# A nanobody against ribosomal protein uS17

The starting design is a 117-residue nanobody that lays CDR2, CDR3 and part of its framework across the β-strands of small ribosomal subunit protein uS17 from the Patescibacteria group. Nothing here was measured experimentally; the structures and binding effects are all computed predictions.

Target sequence: MTTEQAKKRKLIGTVVSDKMQKTRVVLVARLKKHPKYLKYYKASTKLKAHDEDNAYHTGDVVTIEETRPLSKEKRWKIIGKVEKNDAKRHPEQSEGSQQADNKQ

Starting nanobody: QVQLVESGGGLVQAGGSLRLSCAASGISFDRLSMAWYRQDPGKQRALVARIFIDGVTYYDDSVKGRFTISRDNAKNTVHLQMNSLKPEDTAVYYCNALDYIDQRLYWGQGTQVTVSS

Predicted structure:
Amino acid sequence: MTTEQAKKRKLIGTVVSDKMQKTRVVLVARLKKHPKYLKYYKASTKLKAHDEDNAYHTGDVVTIEETRPLSKEKRWKIIGKVEKNDAKRHPEQSEGSQQADNKQ
Amino acid sequence: QVQLVESGGGLVQAGGSLRLSCAASGISFDRLSMAWYRQDPGKQRALVARIFIDGVTYYDDSVKGRFTISRDNAKNTVHLQMNSLKPEDTAVYYCNALDYIDQRLYWGQGTQVTVSS
Repeated sequence: MTTEQAKKRKLIGTVVSDKMQKTRVVLVARLKKHPKYLKYYKASTKLKAHDEDNAYHTGDVVTIEETRPLSKEKRWKIIGKVEKNDAKRHPEQSEGSQQADNKQ
Repeated sequence: QVQLVESGGGLVQAGGSLRLSCAASGISFDRLSMAWYRQDPGKQRALVARIFIDGVTYYDDSVKGRFTISRDNAKNTVHLQMNSLKPEDTAVYYCNALDYIDQRLYWGQGTQVTVSS
């Protein structure tokens, strides 16, 4: 049984640079609790995240997870894309990235 | 049910302008990050611009200075003002929403933009 407080932090961001090997620059906004809605902005910040297979590219919306420092600047890794359009069906317009379609 | 409906596409001469609009319904607009992507035939969708709920924006280098993304929270719409259009901007443009609460992406059906030289 794994409790939530043992889990590493996760953030959602947009890949804004894919030019480095095994590293992506991800633009994230920190969530700051707002009385009306979850909103934040004070910290739109760029983070370097590890991408072992160079699989993520500029424009991808990804989840990154906090990890041990892989280098002085790299403390995050990408663990997946955010690709759902609707829980019932796969997105019809994502032709080149519908990996859920074919599997194996 | 969430819907994103694009409008404003069409045919325009190089150097001209178009304004794309996307109306969102079925979801709380004030928790969405909104974006425009475009797709050339045979390629994956590429991010053109994104605007966050707090108004911070990101633009692809190929469109900086020519395109402006904006949002009208009162009308639940996002816009892309496209100026100084080039034939290379010809593509299907898709509205995209990222819902920060349920962590889902939503896509519109796309609107064609054709820039003739």

Framework residues Y37 and L47 rest on target G59, with Y37 hydrogen-bonding to its backbone. In CDR2, R50 hydrogen-bonds to target T14, F52 covers target L27 and A29, and Y58 sits on target V16. In CDR3, L98 bridges target I12 and V61, Y100 meets target L31, and Q103 leans on target I12. The nanobody's R104, L105 and Y106 reach toward the target's C-terminal stretch.

Mutations are always in the nanobody. Each mutant is made from, and compared with, the best design so far, the incumbent.

## The end of CDR3 and the CDR2 strands

The L105V+Y106M mutant is predicted to associate with the target about as readily as the incumbent, and is not kept. In a shifted pose, valine retains leucine's contacts with target V61 and V82. The backbone hydrogen bond from 105 to target N85 disappears, as does the tyrosine's contact there, suggesting that neither is essential.

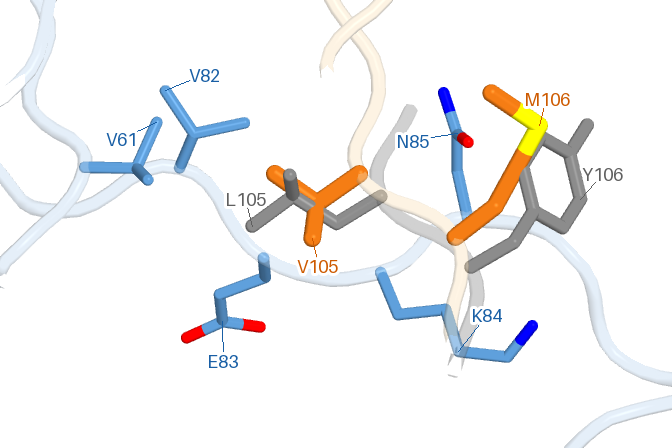
L105V+Y106M near target V61, V82 and N85, with old side chains gray, new ones orange and target residues blue. The close-ups each come from a single predicted structure, whose polar contacts are dashed; the text follows the consensus of the predictions, so the two can differ.

When V56I+L105Y is introduced, the predicted complex is weaker. V56 only grazes target S44 in the incumbent, whereas L105 lies against target V61 and V82. The mutant cannot be placed reliably, so crowding by the tyrosine ring is only a plausible explanation.

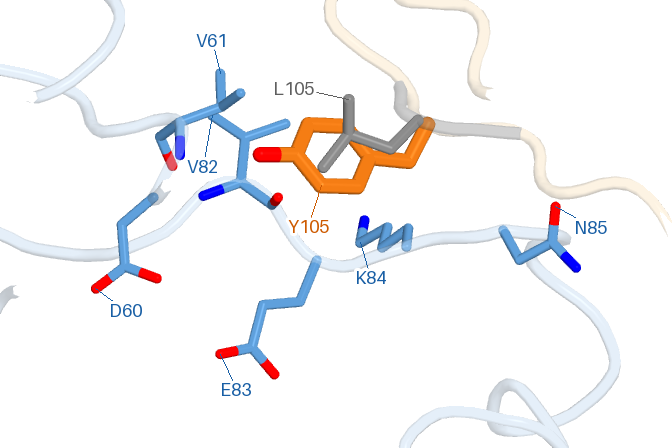
L105Y laid onto the incumbent's pose, beside target V61, V82 and N85.

Predicted binding after Y58F+Q103N is on par with the incumbent's, so neither mutation is retained. The pose shifts, and phenylalanine keeps target V16 while adding target T58; the shorter amide at 103 still reaches target I12. The tyrosine hydroxyl looks dispensable.

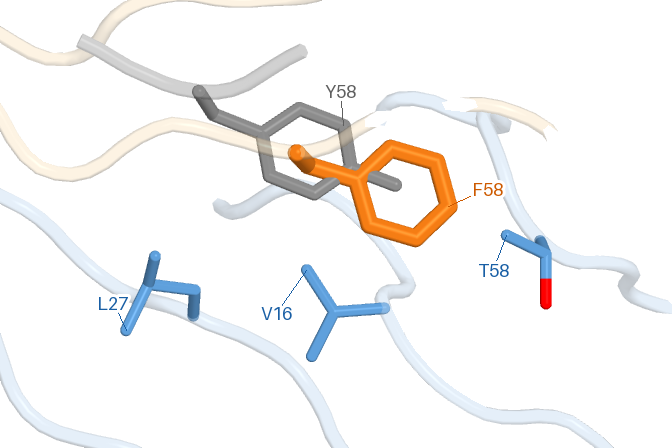
Y58F with target V16, L27 and T58.

The model says R50G+F52Y+L98M+L105M greatly weakens the interface. Glycine removes the side chain that bonds to target T14, while the other mutations alter the cover over target L27, A29, I12, V61 and V82. No dependable pose emerges, and the loss cannot be assigned to one mutation.

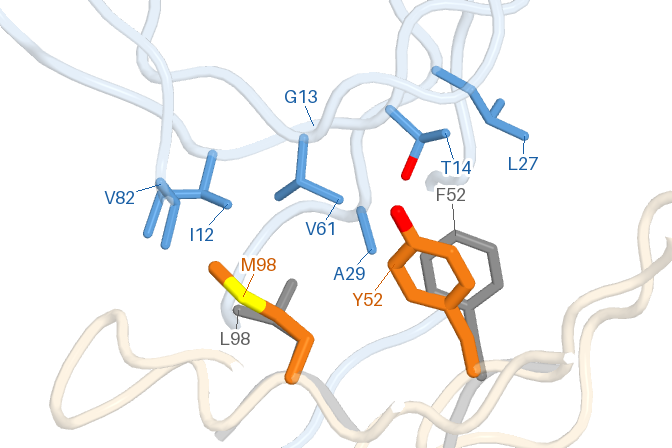
F52Y+L98M superimposed on the incumbent's pose, with target I12, L27, A29 and V61.

Taken as a pair, L105W+Y106M appears to disfavor predicted binding strongly, leaving the pose uncertain. Y106M was tolerated alongside valine at 105, which points to tryptophan. An indole is probably too bulky for leucine's place against target V61 and V82.

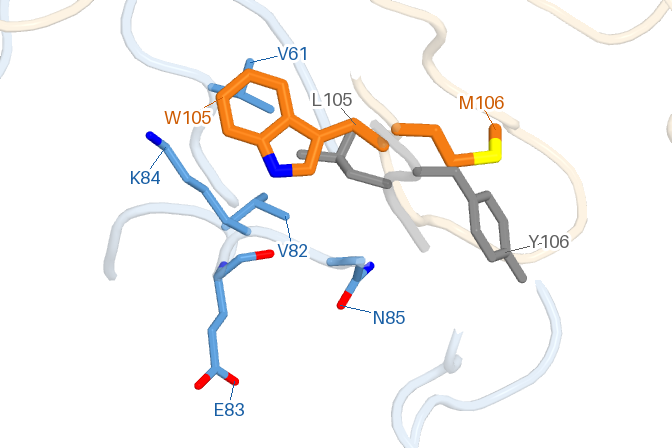
L105W+Y106M beside target V61, V82 and N85.

Y58S+Y106F is expected to make the nanobody bind worse. The original tyrosines touch target V16 and N85, respectively, but the mutant's contacts cannot be read with confidence. I suspect serine is too small and polar to cover that valine, though the change at 106 may contribute.

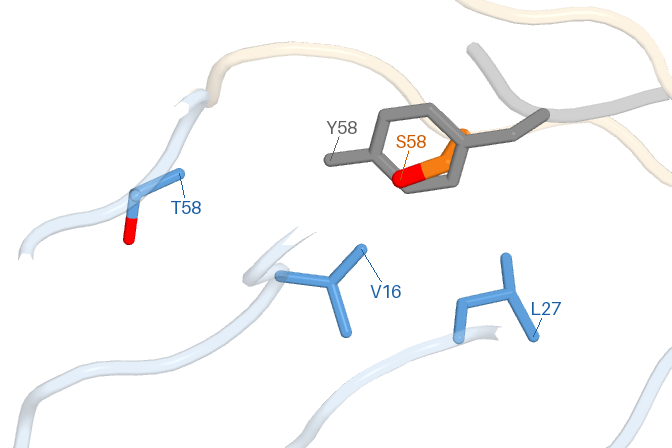
Y58S near target V16, L27 and T58.

The I101L+L105F mutant is predicted to associate far less readily than the incumbent and has no well-defined placement. I101 has no lasting target contact to lose, so suspicion again falls on a ring replacing leucine against target V61 and V82.

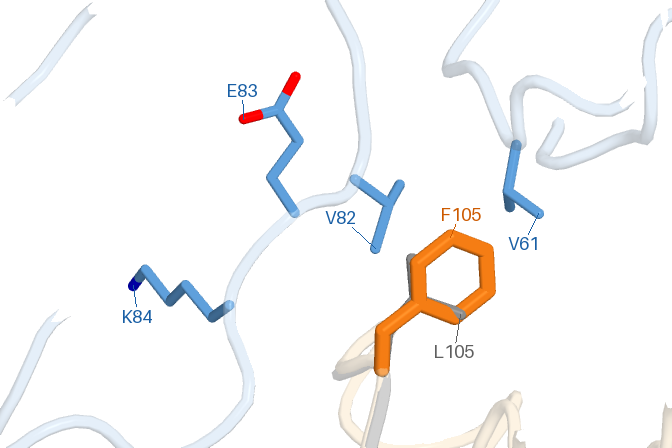
L105F overlaid on the incumbent's pose, next to target V61 and V82.

With T57A+Y58F, the modelled complex is about as tight as before, and the starting design stays. Neither residue at 57 holds a target contact. F58 again spans target V16 and T58, and the shifted pose lets nanobody D54 hydrogen-bond to the backbone of target S44, without evident net benefit.

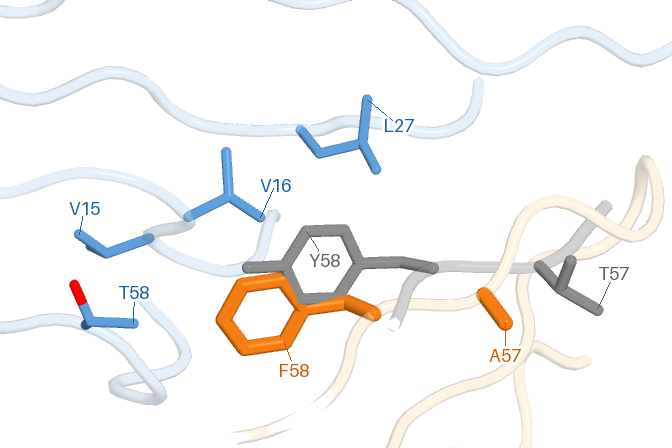
T57A+Y58F with target V15, V16, L27 and T58.

Computed binding after Y58D+Y106T is far worse than the incumbent's. The rings that meet target V16 and N85 are both gone, and no trustworthy pose remains. A carboxylate beside that valine would shed water with little compensation, which may explain part of the loss.

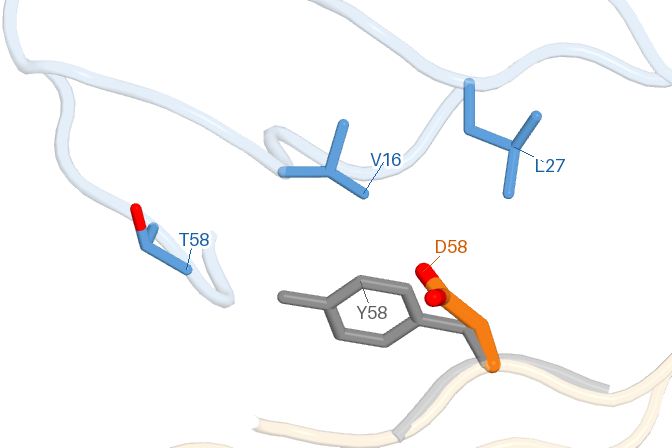
Y58D laid onto the incumbent's pose, near target V16, L27 and T58.

In the model, D30E+R50Q+Y58H+Y100D severely weakens the interface. D30 has no persistent contact here, but R50 bonds to target T14, and the tyrosines cover target V16 and L31. More polar replacements may suit those hydrophobic spots poorly, although the mutant's geometry is too uncertain to tell.

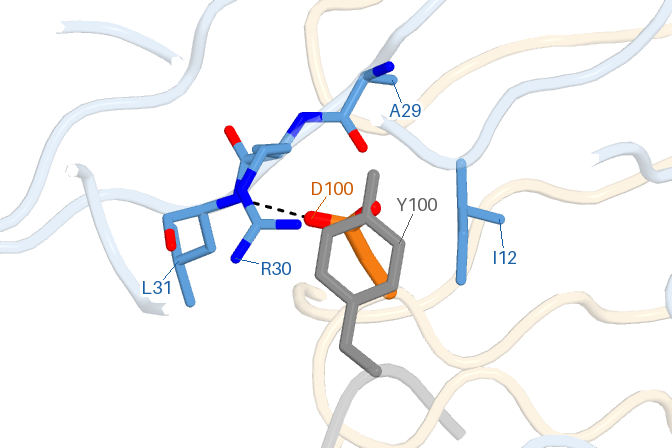
Y100D with target I12, A29 and L31.

Taken together, R50S+Y58F appears to favor predicted binding, and this mutant becomes the incumbent. Serine gives up the hydrogen bond to target T14, F58 touches target T58 as well as V16, and the pose shifts so that nanobody D54 bonds to the backbone of target S44. Both gains also appeared with T57A+Y58F, without benefit, so the contacts do not fully explain the improvement.

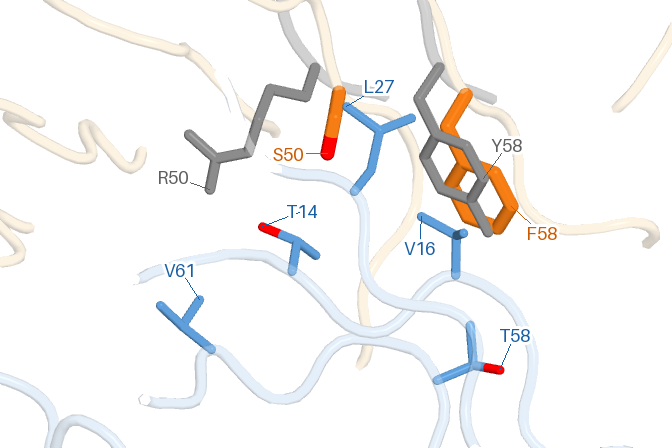
R50S+Y58F beside target T14, V16 and T58.

## The hydrophobic face and its polar edge

D30S+F58L is predicted to make the nanobody bind worse than this new incumbent. In the incumbent's pose, D30 forms a salt bridge and a backbone hydrogen bond with target K42, which serine merely brushes. As the pose moves, L58 keeps target V16 but loses target T58. Either loss could matter.

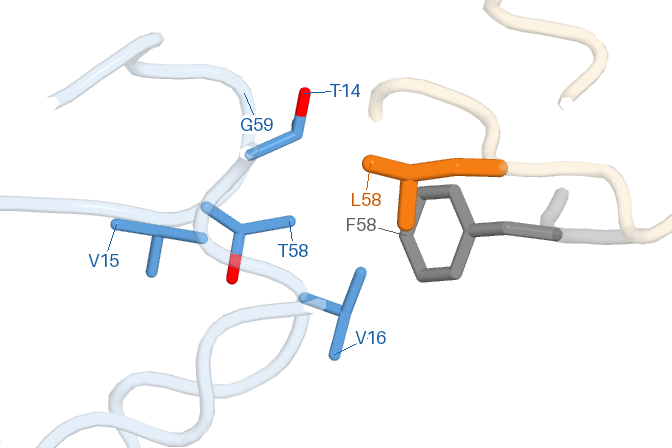
F58L among target T14, V16, T58 and G59.

The F52L+F58E+L98I+L105F mutant is computed to associate far less readily, with no reliable pose. It removes the rings over target L27 and V16, puts a charge at 58, and enlarges the side chain facing target V61 and V82. The last two features echo earlier losses, but neither is isolated.

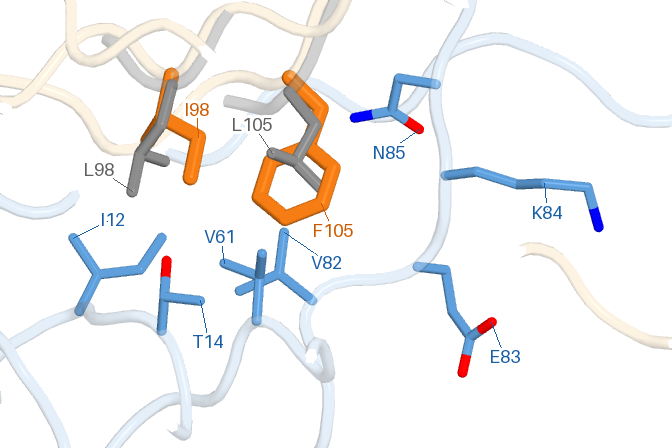
L98I+L105F superimposed on the incumbent's pose, with target I12, V61 and V82.

When F52W+F58V+L98V+Y106N is introduced, the predicted complex is weaker. Tryptophan spreads from target L27 onto target T14, V28, A29 and S44. In the shifted pose, however, V58 loses target T58, V98 loses target V61, and Y100 leaves target I12; position 106 remains unengaged. Broader coverage at one site evidently does not guarantee a better interface.

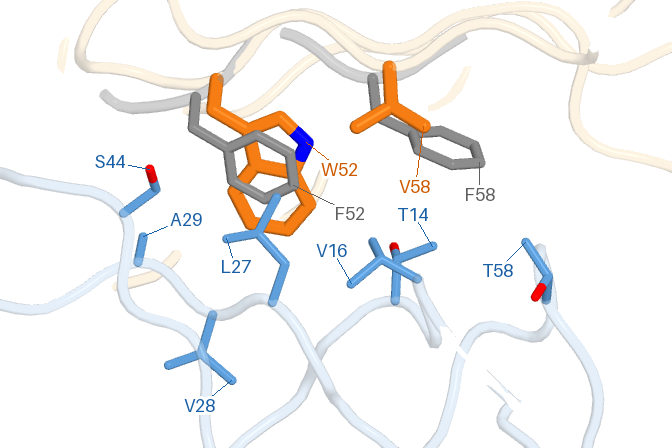
F52W+F58V with target T14, V16, L27, A29 and S44.

Modelled binding after L98F+I101L is far worse than the incumbent's. Leucine at 98 bridges target I12 and V61, whereas phenylalanine reaches only the isoleucine. Y100 also loses target I12, and the previously unengaged position 101 just skims target L31. The rigid ring probably fits poorly and displaces CDR3.

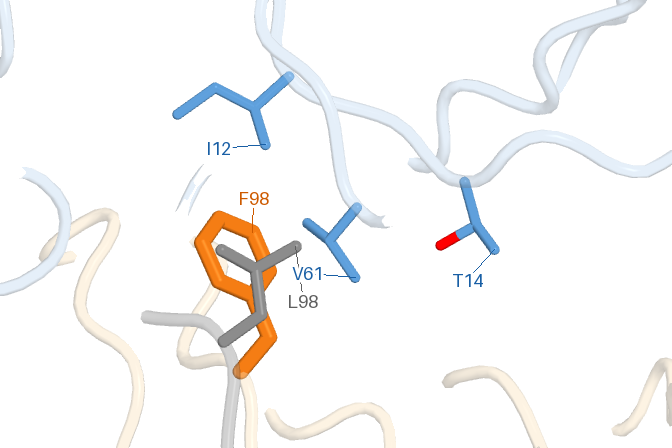
L98F beside target I12, T14 and V61.

The model says D54P+L98T+Y100L+R104I weakens the interface. Proline abandons aspartate's contacts with target K42, A43 and S44, including the hydrogen bonds to that serine. T98 loses target V61 and scarcely reaches target I12, L100 keeps only target A29, and I104 drops a faint contact with target N85. The shift also brings nanobody R71 near target K42, a potentially repulsive pairing.

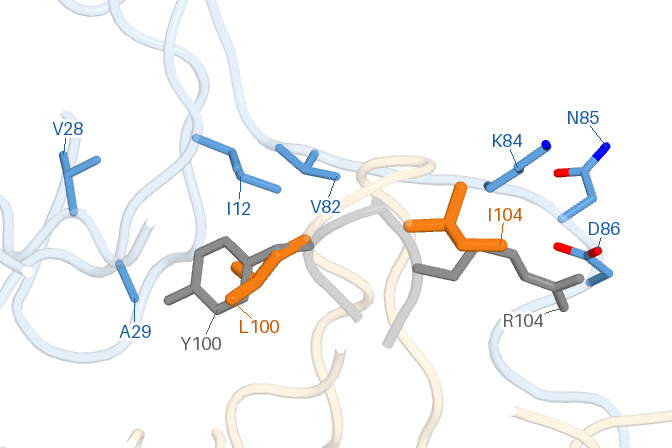
Y100L+R104I near target I12, A29 and N85.

As a pair, L98I+R104L appears neutral for predicted binding and is not carried forward. Despite a shift in pose, isoleucine preserves the bridge between target I12 and V61, which may be why it is tolerated. Position 104 stays peripheral, with arginine grazing target N85 and leucine grazing target I12 and N85.

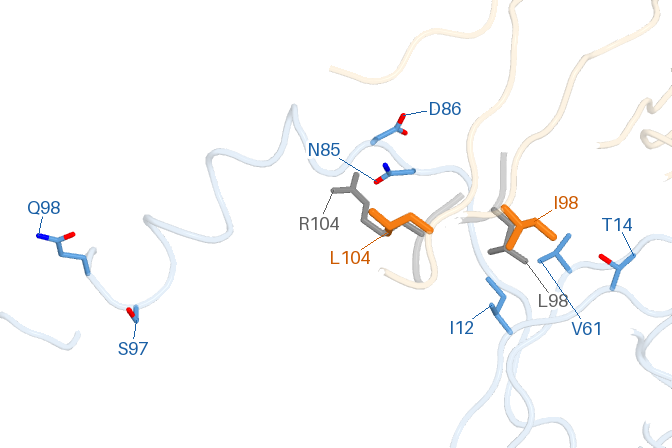
L98I+R104L with target I12, V61 and N85.

## CDR2 against target T14, A29 and S44

S50R+I53M+D99N+Q103I is predicted to make the nanobody bind better, and all four mutations pass into the incumbent. The restored arginine lies against target T14 and hydrogen-bonds to it. M53 keeps target K42 but loses target A29, position 99 stays out of contact, and I103 offers target I12 a hydrocarbon in place of an amide. The pose shifts, costing Y37 its packing against target G59 and Y100 its packing against target I12. R50 and I103 are plausible contributors, though neither is tested alone.

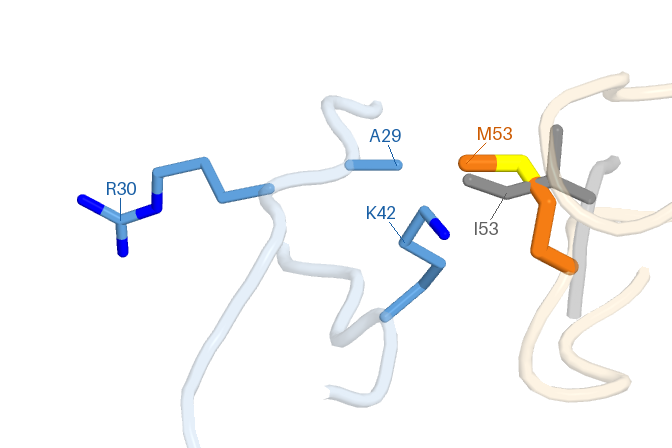
I53M beside target A29, R30 and K42.

The L32I+F52N mutant is predicted to associate more readily than the incumbent and replaces it. Where phenylalanine rested on target L27 and S44, asparagine touches target A29 and hydrogen-bonds to target S44. Y37, M53 and D54 gain packing against target G59, A29 and S44, respectively, while F58 loses target T58. A smaller polar side chain may let CDR2 settle closer. Position 32 has no stable target contact before or after, but could act indirectly.

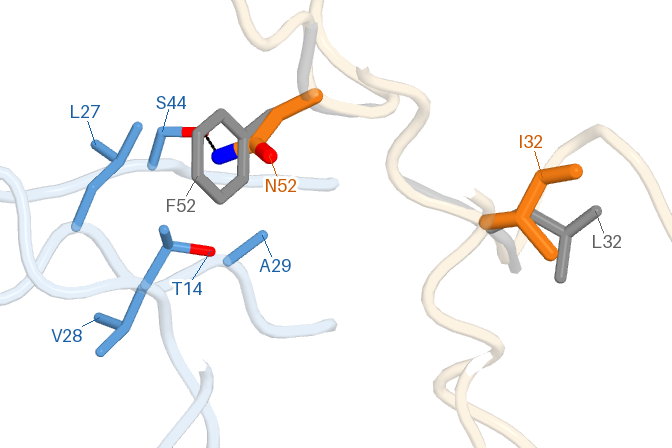
L32I+F52N with target L27, A29 and S44.

## The whole interface

This mutant is the best design of the run, with predicted binding far better than the start and a confidently modelled interface. It carries L32I+F52N+I53M+Y58F+D99N+Q103I, with position 50 back to arginine.

Final nanobody: QVQLVESGGGLVQAGGSLRLSCAASGISFDRISMAWYRQDPGKQRALVARINMDGVTFYDDSVKGRFTISRDNAKNTVHLQMNSLKPEDTAVYYCNALNYIDIRLYWGQGTQVTVSS

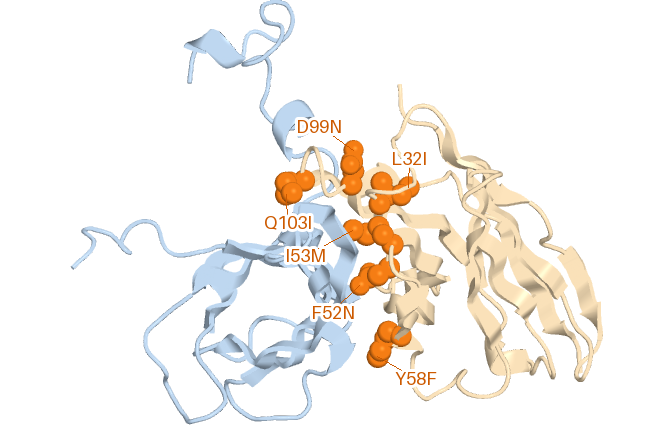
The final complex, with the target pale blue, the nanobody pale orange and side chains that differ from the start as orange spheres.

The predictions favor moderately sized aliphatic side chains over the target's I12, V61 and V82 patch: leucine or isoleucine at nanobody position 98, and leucine or valine at 105. In the best design, I103 joins them, while Y100 covers target I12 and A29 and bonds to the backbone of that isoleucine. Over target V16, the preferred residue at 58 is phenylalanine or tyrosine.

Around target S44, the predictions favor short hydrogen-bonding side chains, the nanobody's N52 and D54, with M53 lying across target A29 and K42. R50 bonds to target T14, though serine also served in one improved design. The framework completes the interface, with Y37 and L47 on target G59 and D61 in a salt bridge with target K19.

The changes to avoid are aromatic rings at nanobody positions 98 and 105, side chains at 98 too short to reach target V61, and smaller or charged residues at 58. Each consistently accompanies weaker predicted binding, although always in the company of other mutations.